# Stepwise changes to a nanobody designed against mL53

The target was large ribosomal subunit protein mL53 from Actinopterygii.

Target sequence: MAASKKAGVVLKTVKQIIVQFCPFDNNARSAREFLSIVWSDRARSTNMNCEVITQVKHDRSEPTIDVMFVDGERLLMKGSNLTIKEILSALQSHCSAKDPQAKAGDKK

Starting nanobody (numbered sequentially along the chain): QLQLVESGGGLVQAGGSLRLSCTASGSTWAMGWFRQGPGKEREFVAYIFLFDGSLYYADSVKGRFTISRDNAKNTLYLQMNSLKSEDTAVYYCAAIDASDLSKIVWGKGTRVTVSS

Structure prediction before any mutation:
């Protein structure tokens, strides 16, 4: 996903992300990948005020990614059946809907 | 491909100390210790996340165990103090491969026996 890597994830309209997961469970791959992306310097530079919280569990519970946007909307994703591509697509779709500048530039 | 080698297990009296070591053959995203006691499921002991340095401990070991890492040697340590008979277990090092976050690698384990 070269275009996705180059563009990175934009967190401009995101207030908070909570990643709840069992880090060493097989079903947590996409949660691990997502956390690695949103903690990156590139992603953080798009919004220094976005709070990223990890909640480590040890009970084999399904990973969840809970996104709170600046407008109060929430996006809850259950990560055991979602690939990283699907997670990022859902997040970016919500972000684009809330940012007129992102909508204008997102066609390509 | 990523390989983990544990050492440092042994027999110790209650109240004693042991230090476990785990050397990784490559880059890791996270490393940690798990343990499996007799007749029990494998349980979390402590993790370190390499991407932000954060540390996590199971409630049963807080204040007694300390996880640390020597980046130059690519080695994870678990300092275990004030050992109790309940700490008797095989201790496993685990790591998530930094080159492929789907890869979870487990060591073969090192046995810790705490005698009363």
């Amino acid at each position: 996903m070269a275009a996705s890597k180059k563009a990175g994830v934009v967190l401009k309209t995101v207030k908070q992300i909570i990643v709840q997961f069992c880090p060493f469970d097989n079903n947590a791959r996409s949660a691990r990948e997502f956390l690695s992306i949103v903690w990156s310097d590139r992603a953080r530079s798009t919004n220094m005020n976005c709070e990223v919280i990890t909640q480590v569990k040890h009970d084999r519970s399904e990973p969840t990614i809970d996104v709170m946007f600046v407008d109060g909307e929430r996006l809850l994703m259950k990560g055991s059946n979602l690939t990283i591509k699907e997670i990022l697509s859902a997040l970016q779709s919500h972000c684009s809907a809330k940012d007129p500048q992102a909508k204008a530039g997102d066609k390509k | 491909q990523l390989q983990l080698v544990e050492s440092g297990g042994g027999l110790v009296q209650a109240g004693g100390s042991l230090r476990l070591s785990c050397t990784a053959s490559g880059s890791t995203w996270a490393m940690g210790w798990f343990r499996q006691g007799p007749g029990k499921e494998r349980e979390f002991v402590a993790y370190i996340f390499l991407f932000d340095g954060s540390l996590y401990y199971a409630d049963s070991v807080k204040g007694r165990f300390t996880i640390s890492r020597d980046n130059a040697k690519n080695t994870l340590y678990l300092q275990m103090n004030s050992l109790k008979s309940e700490d008797t277990a095989v201790y496993y090092c685990a790591a998530i491969d930094a080159s492929d976050l789907s890869k979870i690698v487990w060591g073969k384990g090192t046995r810790v026996t705490v005698s009363s």

All structures and effects on binding described here were computed, not measured.

## Round 1: W29S+I96F

Predicted affinity fell with W29S+I96F, so the starting design remained the reference. Binder W29 had rested against target F21, R32 and L35, whereas serine made no stable contact. Binder F96 added target P23, apparently too little to offset the missing indole.

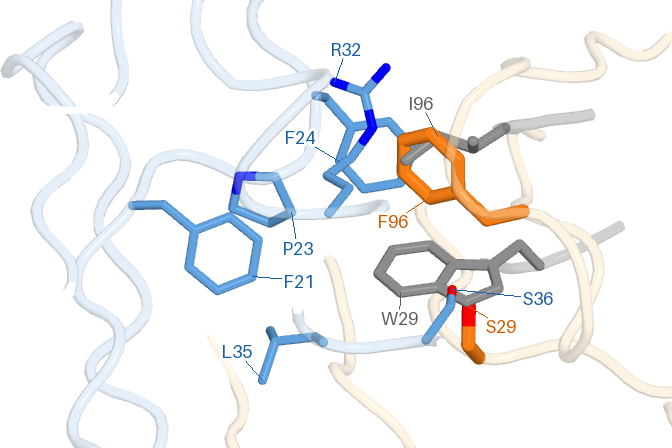
W29S+I96F near target F21, P23, F24, R32 and L35, with old side chains in gray, new ones in orange and target residues in blue. The close-ups each come from a single predicted structure, whose polar contacts are dashed; the text counts only contacts that most of the models share.

## Round 2: Y56E+L101K

Y56E+L101K left computed binding about the same and was not kept. Binder position 56 lost its hydrogen bond to target T54 and its packing against V56. Binder K101 retained the backbone hydrogen bond to target R32, and binder S102 added another, perhaps compensating.

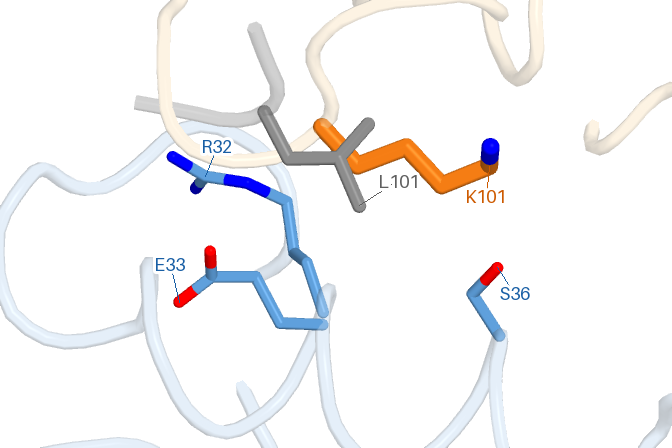
L101K beside target R32, E33 and S36.

## Round 3: W29D+Y47A+S102D

W29D+Y47A+S102D underperformed the reference in silico. Binder Y47 had covered target P23, F24, V56 and H58, while alanine only grazed F24. Both new aspartates also lost their predecessors' packing. Removing two aromatic side chains was a likely cost, although no change was isolated.

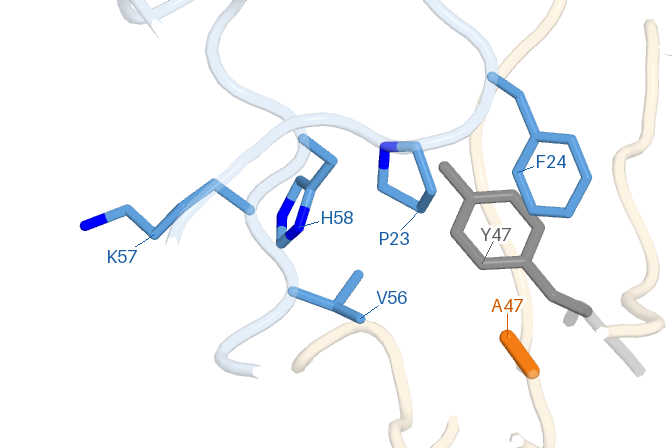
Y47A with target P23, F24, V56 and H58.

## Round 4: W29H+A30I

W29H+A30I gave a poorer predicted binder. Binder I30 reached target P23 as well as F24, but histidine held none of the tryptophan's contacts. A smaller, more polar ring seemed a poor substitute beside the hydrophobic target residues F21 and L35.

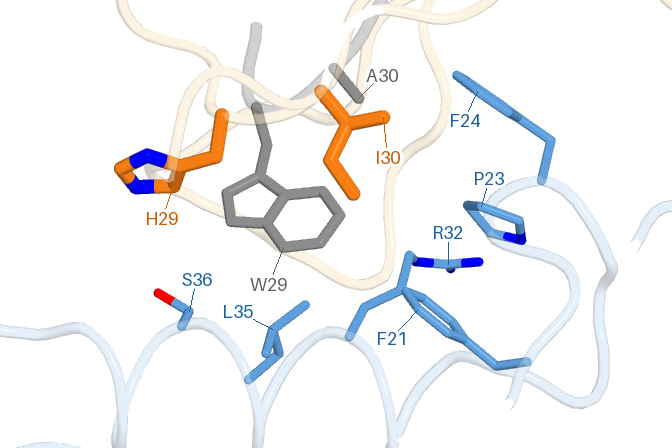
W29H+A30I among target F21, P23, F24, R32 and L35.

## Round 5: M31I+A94G+I96L

Predicted affinity rose with M31I+A94G+I96L, which became the reference. Binder L96 added target P23 to its contacts with F24 and R32, while binder I31 and G94 only brushed target F24. Elsewhere, binder F49 and F51 gained target T54, although binder W29 lost some packing. The benefit could not be assigned to one change.

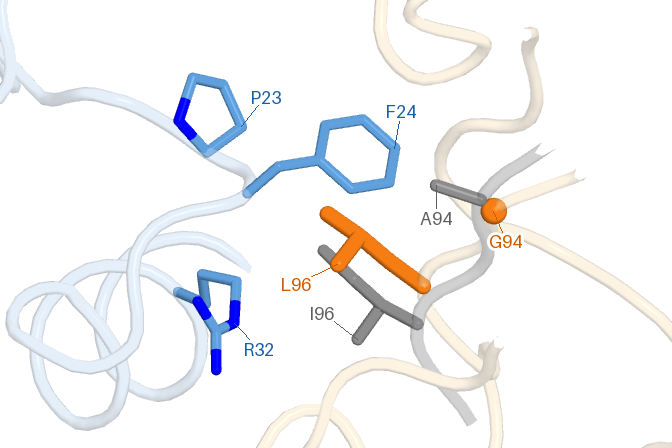
A94G+I96L near target P23, F24 and R32.

## Round 6: F51I+A95L+A98M+K103E

With F51I+A95L+A98M+K103E, computed binding went down. Binder F51 had lain against target L35, W39 and T54, but isoleucine scarcely reached W39. The other changed positions had little or no target contact, making the lost ring the most visible explanation.

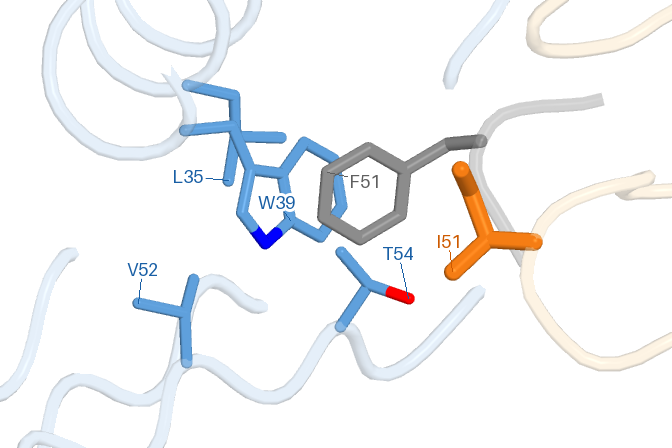
F51I beside target L35, W39 and T54.

## Round 7: F51R+G94D+L96I

F51R+G94D+L96I lowered predicted affinity. Binder R51 stayed against target W39 and hydrogen-bonded to its backbone, but gave up L35 and T54. Binder D94 placed a carboxylate against target F24, probably at a desolvation cost. Position 96 of the binder kept its partners.

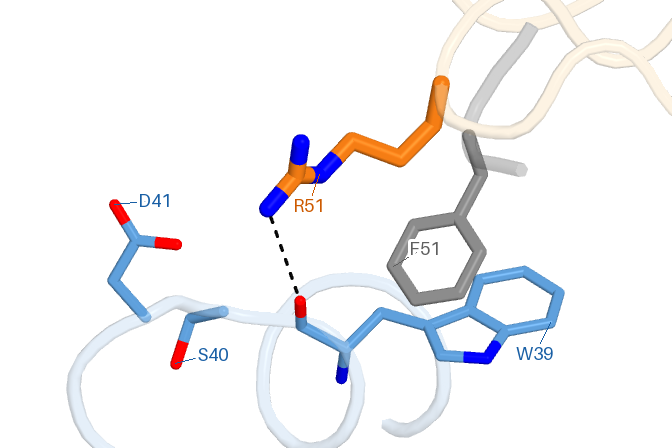
F51R near target W39, S40 and D41, with the old binder superimposed on the new pose.

## Round 8: I31M+S99N+S102G

I31M+S99N+S102G was a far poorer predicted binder. Binder G102 kept the backbone hydrogen bond to target R32 but lost packing against R29, and binder F49 and F51 also shed contacts. Neither M31 nor N99 engaged the target steadily, and the contacts did not readily explain so large a drop.

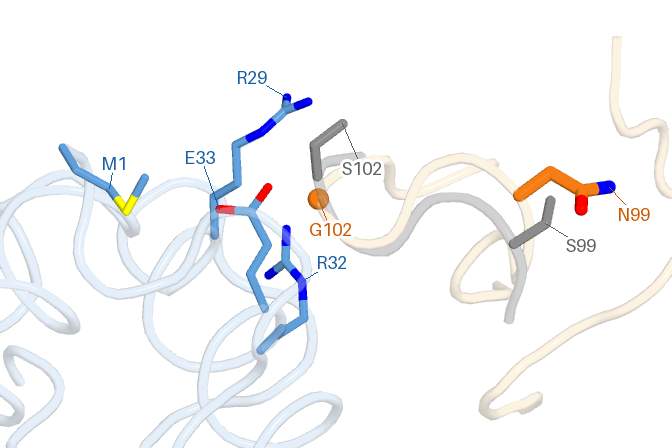
S99N+S102G with target R29, R32 and E33.

## Round 9: S54N+G94A

S54N+G94A outperformed the reference in silico and replaced it. Restoring alanine at binder position 94 recovered packing against target F24, whereas position 54 had no stable contact before or after. A methyl group meeting the aromatic ring plausibly helped, although the two changes were not separated.

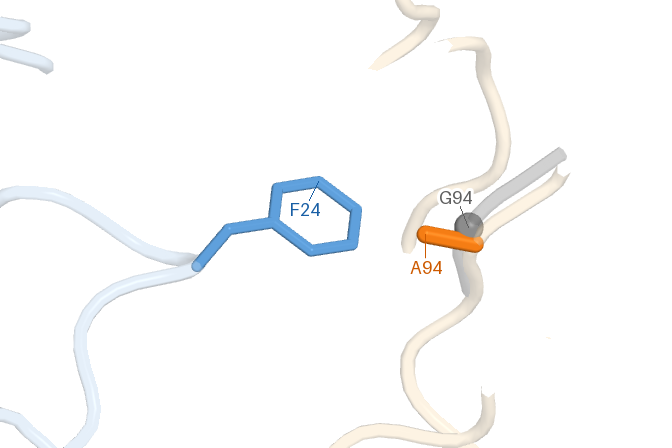
G94A beside target F24.

## Round 10: S102G+K103T

Predicted affinity was essentially unchanged by S102G+K103T, and the reference stood. Binder G102 traded packing against target R29 for a backbone hydrogen bond to it, retaining the bond to R32. Binder position 103 stayed peripheral. The serine side chain therefore appeared dispensable.

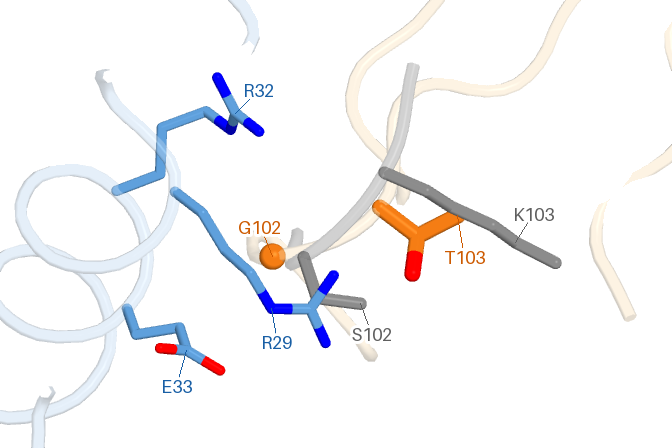
S102G+K103T near target R29, R32 and E33.

## Round 11: F49L+L55I+A98S+S102G

Computed binding went up with F49L+L55I+A98S+S102G, and all four changes were carried forward. Binder F49 had touched target F21, P23, T54 and V56; leucine kept only P23. Binder G102 made only glancing contact, and I55 and S98 made none that persisted. However, binder W29 regained target F21 and R32, and binder Y47 regained target P23, suggesting that these aromatic residues had settled more favorably.

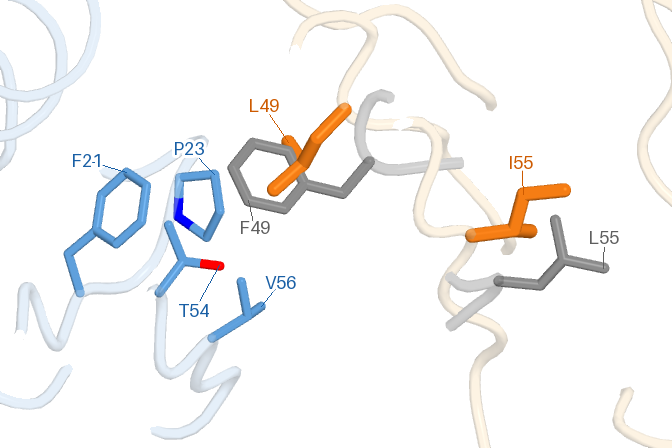
F49L+L55I with target F21, P23, T54 and V56.

## Round 12: I31V+L101Y

Predicted affinity fell sharply with I31V+L101Y. Binder Y101 still touched target E33 but lost leucine's packing and backbone hydrogen bond with R32, while binder V31 no longer brushed target F24. The bulkier tyrosine may have fitted poorly against the target helix.

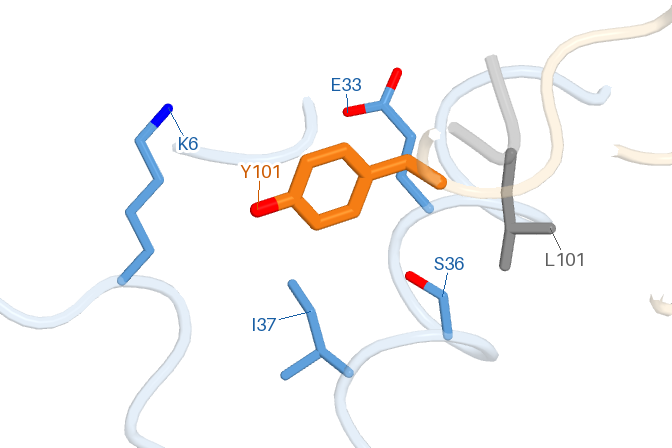
L101Y near target E33, S36 and I37, with the old binder superimposed on the new pose.

## Round 13: L101W+I104F

L101W+I104F underperformed in silico by a wide margin. Binder W101 extended to target L35, S36 and W39, and binder F104 added target N26 and R32. Meanwhile, binder W29 lost target L35, and binder F51 and D52 each lost an interaction with target W39. The larger rings may have gained their contacts by displacing more useful ones.

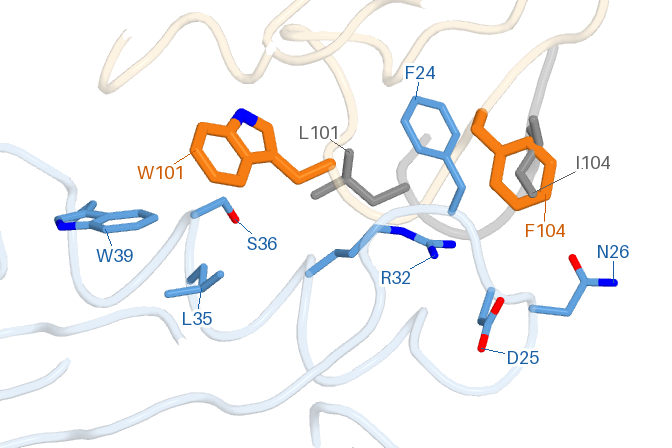
L101W+I104F among target F24, N26, R32, L35, S36 and W39.

## Round 14: W29R+L49M+F51I+G102E

W29R+L49M+F51I+G102E sent computed binding down steeply. Arginine at binder position 29 lost all of the tryptophan's packing, and binder I51 lost target T54 and the backbone hydrogen bond to W39. Binder E102 gained contacts but lay near the like charge of target E33. Any of these could have contributed.

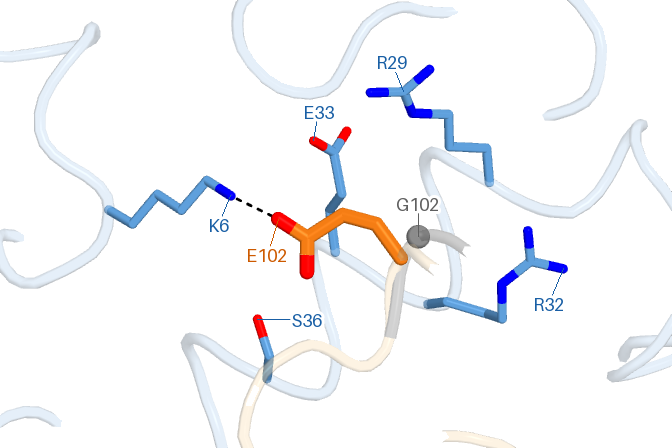
G102E near target R29, R32 and E33, with the old binder superimposed on the new pose.

## Round 15: I31M+D52N+L96I+S98A

I31M+D52N+L96I+S98A roughly matched the reference in silico and was not adopted. Binder I96 met target F24 and R32 as leucine had. Binder N52 stayed against target W39 but lost the hydrogen bond to T54, a loss possibly balanced by a new salt bridge between binder D100 and target R29.

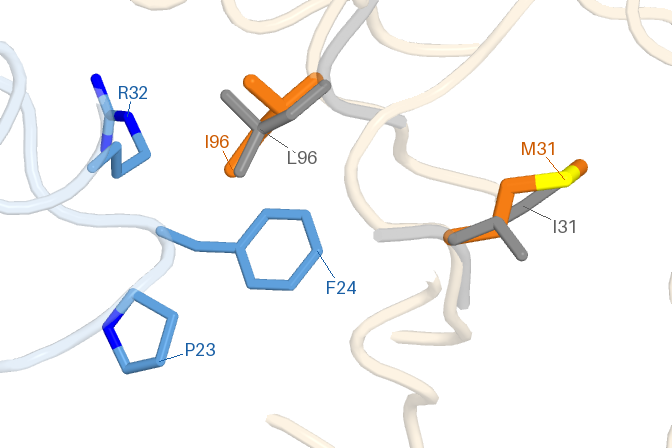
I31M+L96I with target P23, F24 and R32.

## Round 16: I31N+I104P

I31N+I104P produced a poorer predicted binder. Both positions met target F24 much as before, so direct contacts offered little explanation. A polar residue at 31 or proline's constrained backbone at 104 may have disturbed the nanobody's own structure.

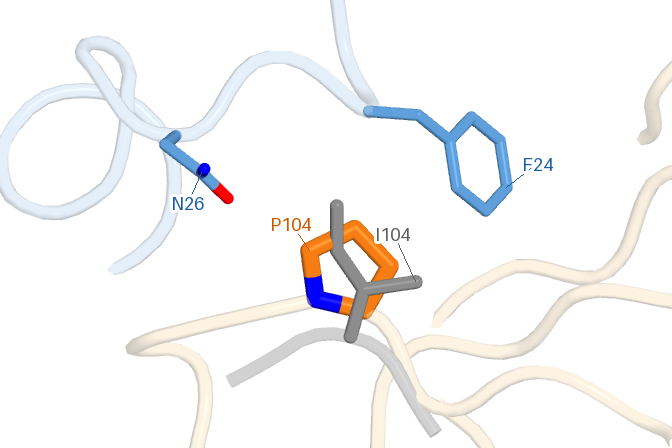
I104P beside target F24 and N26.

## Round 17: D52M+A94I+L96W

Predicted affinity dropped with D52M+A94I+L96W. Binder W96 left target F24 and occupied the F21, R32 and L35 surface, which binder W29 lost. Binder M52 also gave up packing against target W39 and the hydrogen bond to T54. The two binder tryptophans appeared to compete for one site.

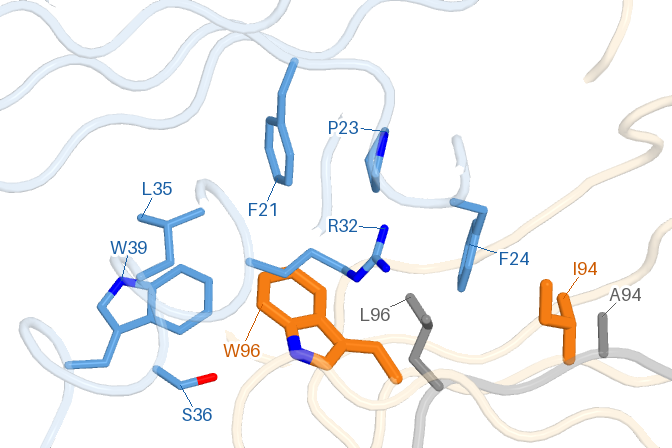
A94I+L96W among target F21, F24, R32, L35 and W39.

## Round 18: Y56T+L101Y+G102S

With Y56T+L101Y+G102S, computed binding went far down. Binder T56 lost tyrosine's packing against target V56 and H58. Binder Y101 kept its backbone bond to target R32 this time, but binder Y47 and F51 lost their hydrogen bonds to target H58 and W39, respectively. The latter loss accompanied every aromatic replacement of L101, hinting that bulk there shifted the interface.

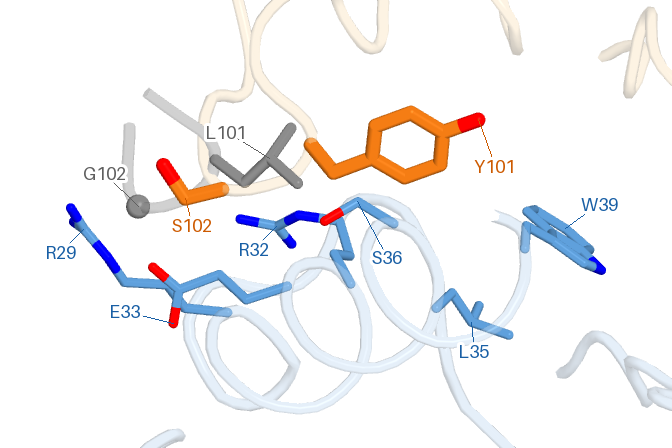
L101Y+G102S near target R29, R32, E33 and S36.

## Round 19: Y47W+L49Y+Y56R+D100T

Y47W+L49Y+Y56R+D100T was a much poorer predicted binder. The variant could not be placed reliably on the target, so its contacts were unknown. Binder Y47, L49 and Y56 had together covered target P23, F24, V56 and H58, and larger rings plus a new charge may have disrupted that fit.

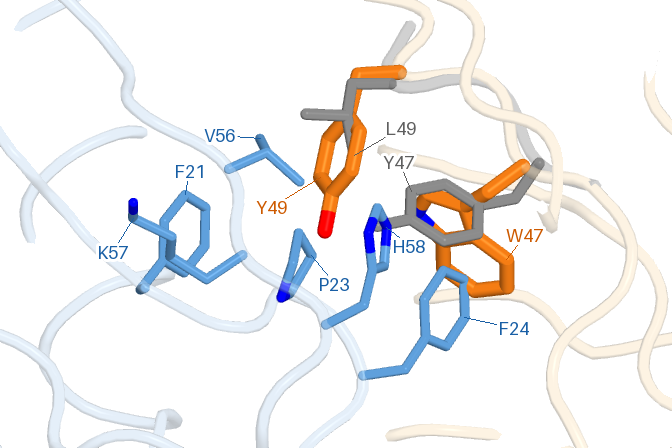
Y47W+L49Y near target P23, F24, V56 and H58, with the variant superimposed on the reference pose.

## Final design and what the predictions favored

The best design came from round 11 and differed from the start by M31I+F49L+S54N+L55I+I96L+A98S+S102G. It was a far better predicted binder than the starting nanobody, with a confidently modelled interface.

Final sequence: QLQLVESGGGLVQAGGSLRLSCTASGSTWAIGWFRQGPGKEREFVAYILLFDGNIYYADSVKGRFTISRDNAKNTLYLQMNSLKSEDTAVYYCAALDSSDLGKIVWGKGTRVTVSS

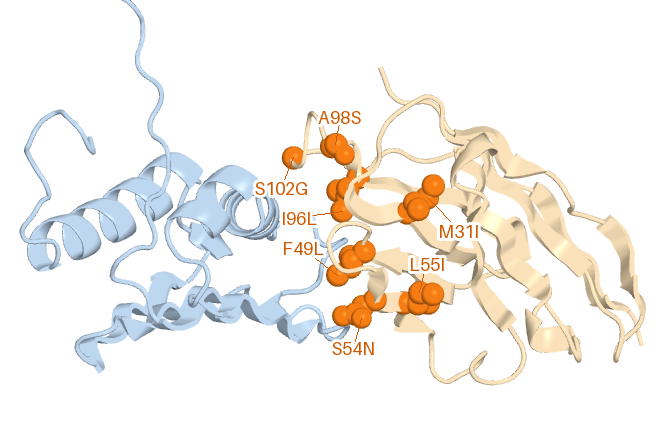
The final complex, with the target in pale blue, the binder in pale orange and side chains differing from the start as orange spheres.

The predictions favored a nonpolar enclosure for target F24, formed by binder A30, F34, Y47, A94, L96 and I104, with alanine at 94 and a medium aliphatic side chain at 96. Along the target helix, they favored binder W29 against target R32 and L35, and binder L101 with its backbone bonded to target R32. Aromatic binder residues covered the remaining surface: F51 at target W39 and T54, and F44, Y47 and Y56 around target H58. Polar links joined binder D52 to target T54 and binder E41 to target R60.

Binder positions 49 and 102 accepted smaller side chains, and additional contacts did not reliably raise predicted affinity. Although changes were always tested in combination, the predictions argued against replacing binder W29, Y47 or F51, putting charge or bulk at 94, and introducing aromatic rings at 96 or 101.